# Side-chain replacements in a minibinder for an AsnC family regulator

The binder covered a helix on the target, the loops at either end of it, and a neighbouring patch around a strand phenylalanine. The target was an AsnC family transcriptional regulator from Methylobacteriaceae, possibly a single domain of it.

Target sequence: MMFEYTRRSGAPTVFNDGITFHVDQISRHGEGSGPIDISHLIDRSYGYHSSRELRWHLAERFGLRPNAVALREVH

Starting binder, 86 residues: GSFFANLPVDRNEPFQSYVFWGEDESEGYERVGIRKEGEDRYTVRLVKFYLDDGYAKSEELRVREDVPFEEGARLFREWIAEQANQ

Predicted complex (target, then binder):
Amino acid sequence: MMFEYTRRSGAPTVFNDGITFHVDQISRHGEGSGPIDISHLIDRSYGYHSSRELRWHLAERFGLRPNAVALREVH
Amino acid sequence: GSFFANLPVDRNEPFQSYVFWGEDESEGYERVGIRKEGEDRYTVRLVKFYLDDGYAKSEELRVREDVPFEEGARLFREWIAEQANQ
């Protein structure tokens, strides 16, 4: 399952892991249909440490295997 | 350790967290987070993300809701330090 998303810069991490990011908008893409905006289904205030964390969040939320989640940052 | 006991916590930041990654992508992770819920109201969570038959699952291992900032920051630092020693 493909997810396209936009980032907004978050706060620096307290542990110097870099800068977190927030997901501003995100859509889910299925076969044979256009993108479905799912921005209302995520916590846009959450600061992700990496796309690995975002992938696991989406997998857990949508009952998927982590390796079945494809991410593409747009813009 | 004293490093974790002195971690800065910003009372105005909506969400702050620390992540303990597993050794590889298949092992998931644990997260300690502190979220600002309102004026001097914070929630601290320890969440584990894991695989169940290959599917991503989560479990809230510890939760303290609606605590004032000083208590939330103390719990945040304490839970990170405890998790780091496992």
């Amino acid at each position: 399952m493909m997810f396209e998303y936009t980032r907004r810069s978050g706060a620096p991490t307290v542990f110097n892991d870099g800068i977190t990011f927030h997901v501003d908008q995100i859509s889910r893409h299925g076969e044979g249909s256009g993108p479905i905006d799912i921005s209302h289904l995520i916590d846009r205030s959450y600061g992700y440490h990496s796309s690995r964390e975002l992938r696991w969040h989406l997998a857990e939320r949508f009952g998927l295997r982590p390796n079945a989640v494809a991410l593409r940052e747009v813009h | 350790g004293s490093f974790f006991a002195n971690l800065p916590v910003d009372r105005n930041e909506p969400f702050q967290s620390y992540v303990f990654w597993g050794e590889d992508e298949s092992e998931g992770y644990e997260r300690v987070g502190i979220r600002k819920e309102g004026e001097d109201r914070y929630t601290v969570r320890l969440v584990k993300f894991y695989l169940d038959d290959g599917y991503a699952k989560s479990e809230e291992l510890r939760v303290r809701e609606d605590v004032p900032f000083e208590e939330g920051a103390r719990l945040f630092r304490e839970w990170i330090a405890e998790q780091a020693n496992q």

Binder W21, Y29, F49, L51 and A56 lay along the target helix, which presented R52, E53, W56, H57 and E60. Binder S17, V19, R31 and R35 met the target loop from D43 to H49, while binder F3, L7 and Y18 rested against target F15. All structures and effects on binding were computed predictions, with nothing measured.

## Q16P/D24E

With Q16P/D24E adopted, the target was predicted to be held more tightly. Binder loop residue Q16 had lacked a stable partner, whereas proline packed against target F15, as binder P8 now did too. Binder position 24 kept its backbone hydrogen bond to target R52, and binder R31 gained bonds to target E53 and the G47 backbone. Proline rings suit aromatic faces, which may explain the gain, although neither replacement was tested alone. This variant became the parent.

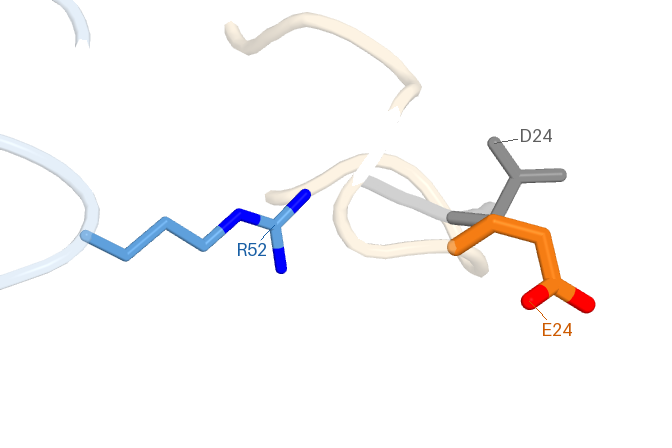
D24E beside target R52, with the old side chain gray, the new one orange and target residues blue. Here and below, any dashes link polar atoms that lie close in one sampled model; only those that persist from model to model count as bonds in the text.

## E25Q

The binder was modified through E25Q, and its predicted affinity held steady. In the parent, loop residue E25 formed a salt bridge with target R55 and contacted R52 and W56. Neutral glutamine only grazed the latter residues. The bridge apparently contributed little, as is common for ion pairs exposed to water. The parent was kept.

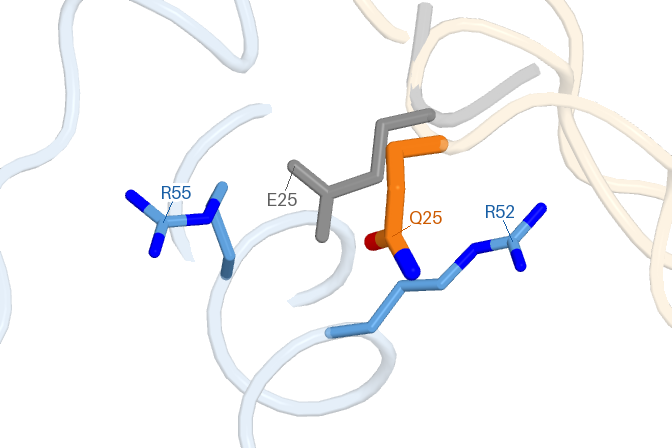
E25Q with target R52 and R55.

## E13Q/V19A

For predicted binding, E13Q/V19A was harmful, and it was dropped. Binder loop position 13 lost its marginal contact with target R8 and S45. On the first strand, alanine still met target H49, but probably covered less of the ring than valine had. The removal of charge at position 13 could also have mattered.

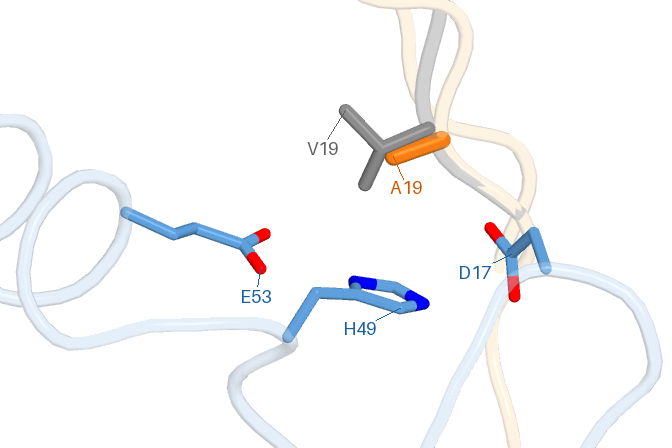
V19A with target D17, H49 and E53.

## W21I/G28T

With W21I/G28T in place, the target was expected to be held far more weakly. Binder W21, on the first strand, had lain against target R52 and E53, while loop residue G28 skimmed R52 and W56. The variant could not be placed reliably and was discarded. Losing the broad indole ring or restricting a flexible glycine were both plausible causes.

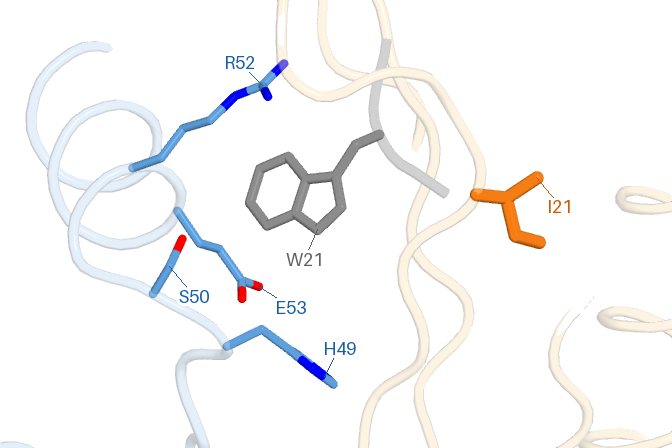
W21I overlaid on the parent's pose, with target H49, S50, R52 and E53.

## E13L/S17T/G54L

The binder was altered through E13L/S17T/G54L, and its modelled affinity fell sharply. Strand residue S17 had hydrogen-bonded to target H49 through both backbone and side chain, whereas binder loop residues E13 and G54 made only glancing contacts. No dependable complex emerged. Threonine's extra methyl may have crowded the site, but neither leucine could be excluded. The parent stood.

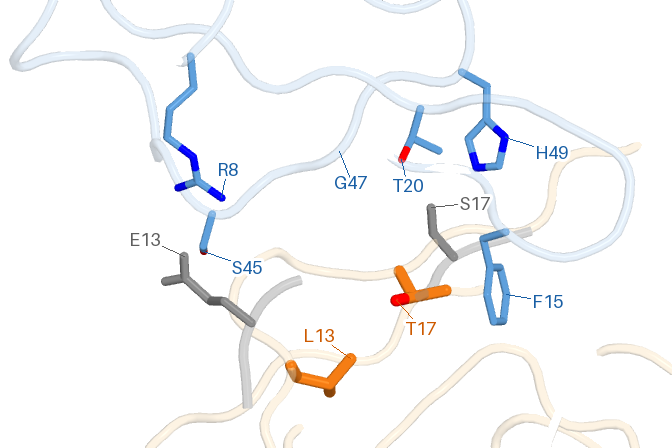
S17T and E13L overlaid on the parent's pose, with target residues including R8, S45 and H49.

## S17K

For binding to the target, S17K was predicted to be very harmful. It put a long, charged side chain where serine had bonded to target H49, and left the binding arrangement uncertain. This single replacement suggested that the strand's close approach to the target loop left little room for lysine. Serine was retained.

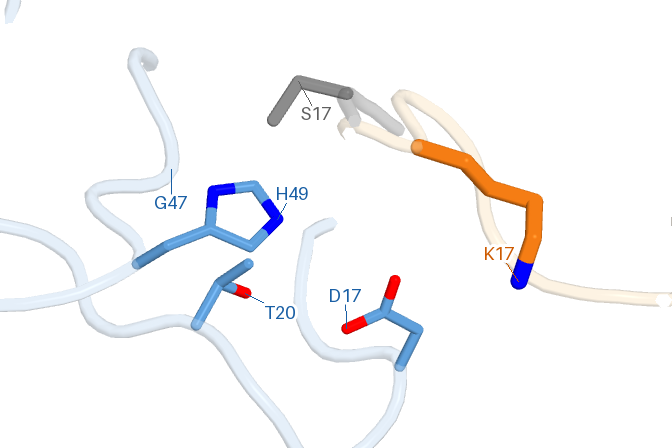
S17K with target D17, T20, G47 and H49.

## G54E

With G54E, the target was predicted to be held about as tightly as before. The binder's loop glycine had only brushed target R65 and P66, while glutamate packed against R65 and formed a salt bridge with it. The cost of desolvating and ordering flexible side chains may have cancelled the attraction. The replacement was not carried forward.

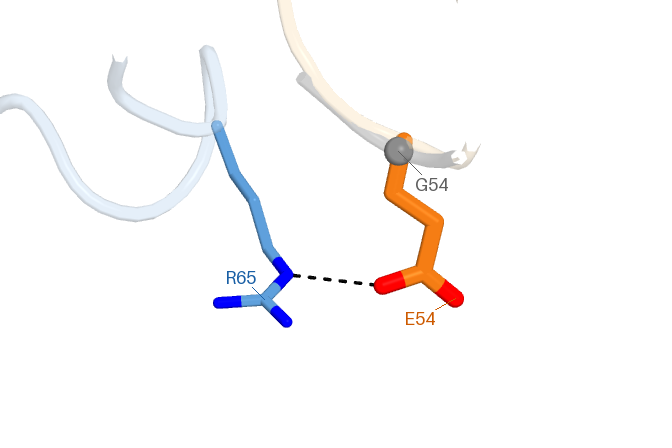
G54E beside target R65.

## P8S/W21F/R31K

The binder was changed through P8S/W21F/R31K, and its computed affinity fell. Serine loosened the loop's contact with target F15. On the second strand, lysine still lay against target Y46 but lacked arginine's bonds to Y46, the G47 backbone and E53, presumably because an amine cannot span partners as a guanidinium can. Phenylalanine preserved packing with target R52 and E53 and added H49. The individual effects remained unresolved, and none of the replacements was kept.

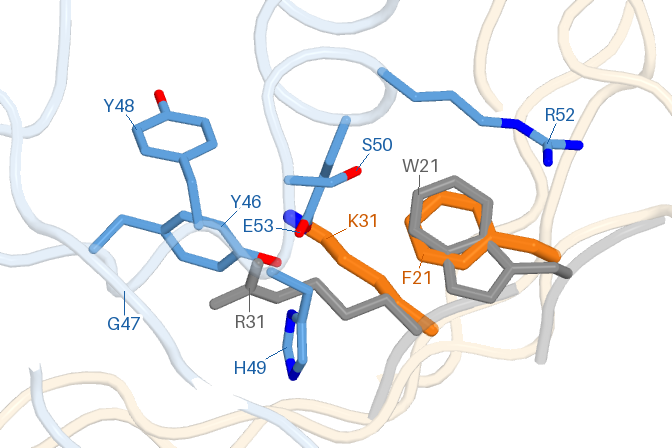
R31K and W21F with target residues including Y46, G47, R52 and E53.

## P16A/E24D

For modelled binding, P16A/E24D was detrimental, so the parent remained. Alanine gave up proline's contact with target F15, and binder P8 lost its hold there too. Binder R31 no longer bonded to the target G47 backbone. Since either acid at binder position 24 made the backbone bond to target R52, proline seemed the likelier contributor, though both positions had again changed together.

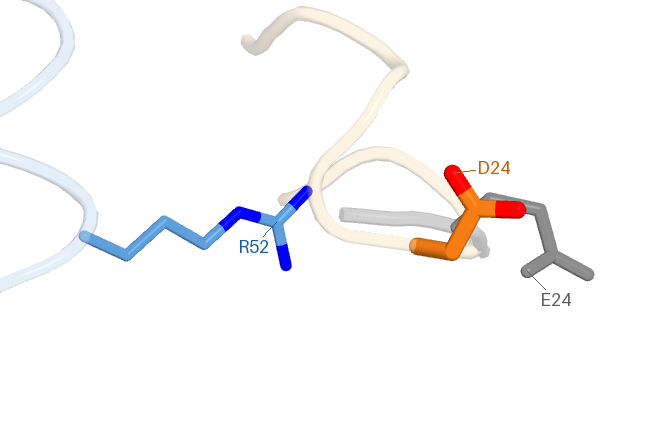
E24D beside target R52.

## D10P/D53N/E59V

Once D10P/D53N/E59V was introduced, the target was expected to be held more tightly. Binder loop position 10 and strand position 59 had no lasting target contact before or after, and loop position 53 stayed at the fringe of target R65. The contacts therefore did not explain the gain. A stiffer loop or reduced negative charge might have helped. This variant became the parent.

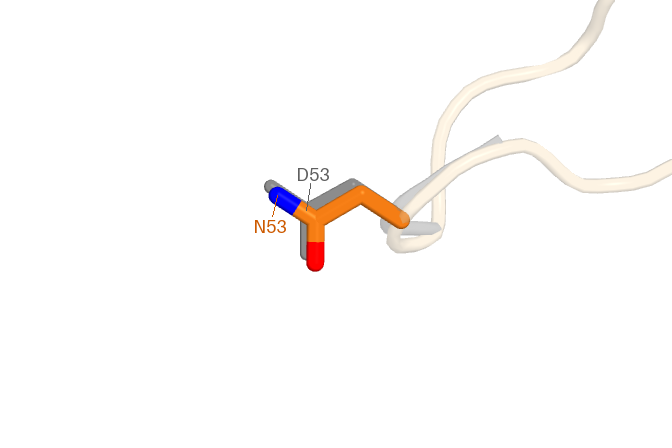
D53N, with no target residue near enough to be drawn.

## S58T/F76W

The binder was modified through S58T/F76W, and its predicted affinity dropped steeply. On the fourth strand, S58 had packed against and hydrogen-bonded to target E60, while F76, in the binder's second helix, had no regular target partner. The variant gave no trustworthy pose and was set aside. Either added bulk could have been responsible, at the interface or within the binder's fold.

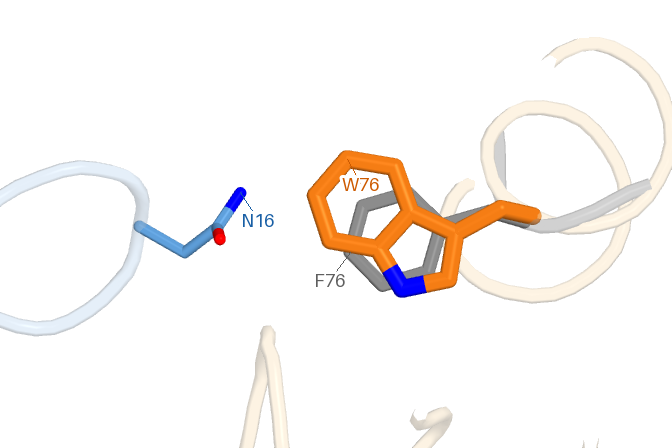
F76W overlaid on the parent's pose, with target N16.

## L7P/V19H

For computed binding, L7P/V19H was severely harmful and was rejected. Histidine kept valine's contact with target H49 and added a hydrogen bond to E53. However, binder Y29 lost its packing with target E53, and binder R31 its bond to the G47 backbone. The larger polar ring may have disturbed its neighbours. Proline, which lost leucine's faint contact with target N16, could also have distorted its loop.

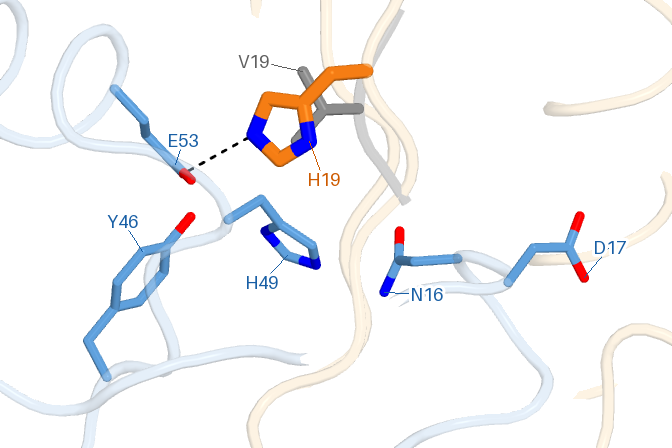
V19H with target residues including Y46, H49 and E53.

## P8W/W21K

With P8W/W21K in place, a far weaker hold on the target was predicted. Binder P8 had met target F15, and binder W21 had covered R52 and E53, but neither new residue found a stable partner. The binder shifted, separating its P16 from target F15 and its V19 from H49. Lysine may have been repelled by target R52, and tryptophan may have been too large for the loop. Neither was kept.

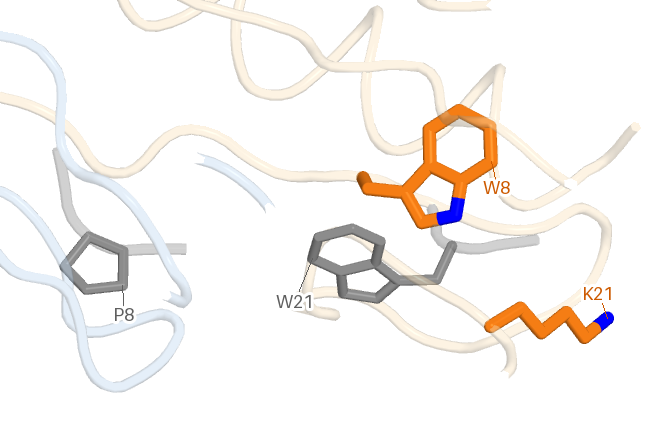
P8W and W21K, with the old binder overlaid on the new pose and no target residue near enough to be drawn.

## G22W/Y55Q/S58N

The binder was altered through G22W/Y55Q/S58N, and its expected affinity fell greatly. Binder loop positions 22 and 24 lost their backbone bonds to target R52, perhaps because tryptophan reshaped the turn. On the fourth strand, glutamine traded tyrosine's packing against target L64 and R65 for a bond to the G63 backbone, while asparagine still bonded to E60. Lost aromatic coverage may thus have contributed as well. The parent was unchanged.

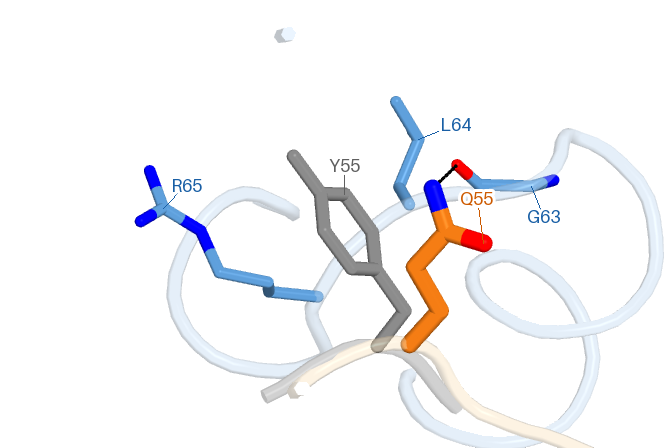
Y55Q with target G63, L64 and R65.

## P10L

For predicted binding, P10L was highly damaging. The loop proline had made no consistent target contact, whereas leucine and neighbouring binder V9 reached target V14. The pose shifted, and hydrogen bonding to target H49 and R52 changed. Proline probably served to shape the loop, something the new hydrophobic contact could not make up for. It was retained.

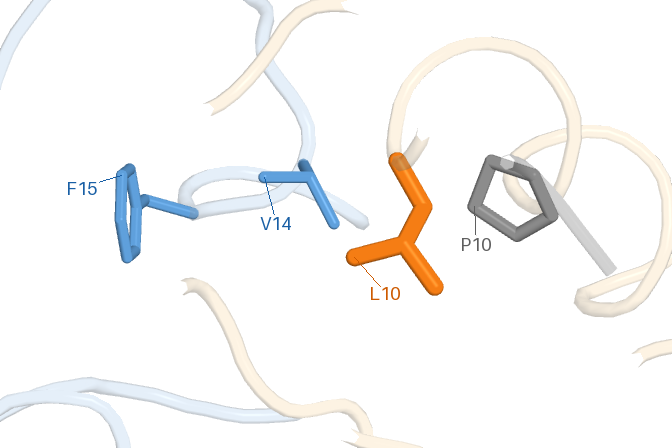
P10L with target V14 and F15.

## G33S

With G33S adopted, the target was predicted to be held more tightly. Neither residue at this second-strand position engaged the target. Binder W21 gained packing against target W56, while binder S17 lost its side-chain bond to H49, and binder G22 and E24 their backbone bonds to R52. The benefit appeared indirect, possibly because serine supports a strand better than glycine does. The replacement was kept.

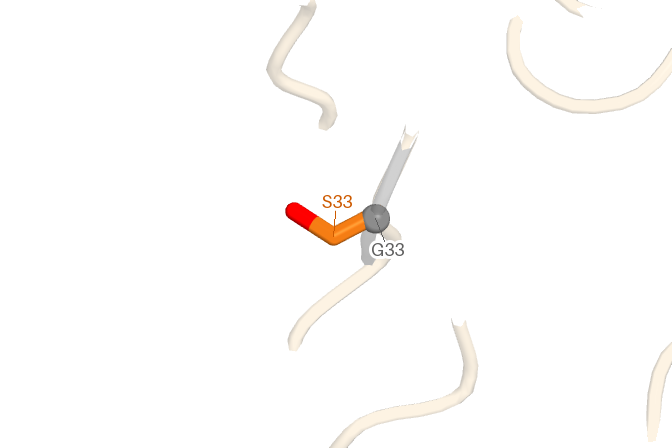
G33S, with no target residue near enough to be drawn.

## D10P/Q16P/D24E/G33S/D53N/E59V

The best design combined these replacements, and its predicted binding was far better than that of the starting binder.

Final sequence: GSFFANLPVPRNEPFPSYVFWGEEESEGYERVSIRKEGEDRYTVRLVKFYLDNGYAKSVELRVREDVPFEEGARLFREWIAEQANQ

Its interface was modelled with confidence, and binder P10 and F76 now joined P16 against target F15.

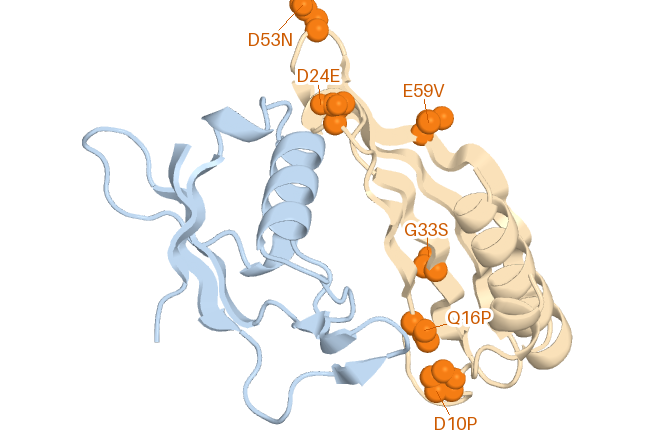
The final complex, with the target pale blue, the binder pale orange and side chains that differed from the start as orange spheres.

## What the predictions favored

Along the target helix, the predictions favored broad aromatic and nonpolar coverage. Binder W21 and Y29 lay over target E53 and W56, with W21 also covering R52, and binder F49, L51 and small A56 surrounded W56. Binder A56 also paired its backbone with target L64, flanked by binder Y55 against L64 and R65 and binder S58 bonded to E60. Several of these positions were never varied, so their roles rested on contacts alone.

At the target's D43 to H49 loop, the preferred designs had a small serine at binder position 17, valine at 19, and arginines at 31 and 35, the former linking target Y46, G47 and E53 and the latter pairing with D43. Around target F15, they had prolines at binder positions 10 and 16, and away from direct contact, serine surpassed glycine at 33.

The predictions argued directly against lysine at binder position 17 and leucine at 10. Nonaromatic residues at 21, alanine or histidine at 19, and larger residues at 58 also fared poorly, though only in combinations. An added salt bridge at the rim brought no predicted gain, and new contacts were not favored when they came with a shifted pose or lost aromatic packing.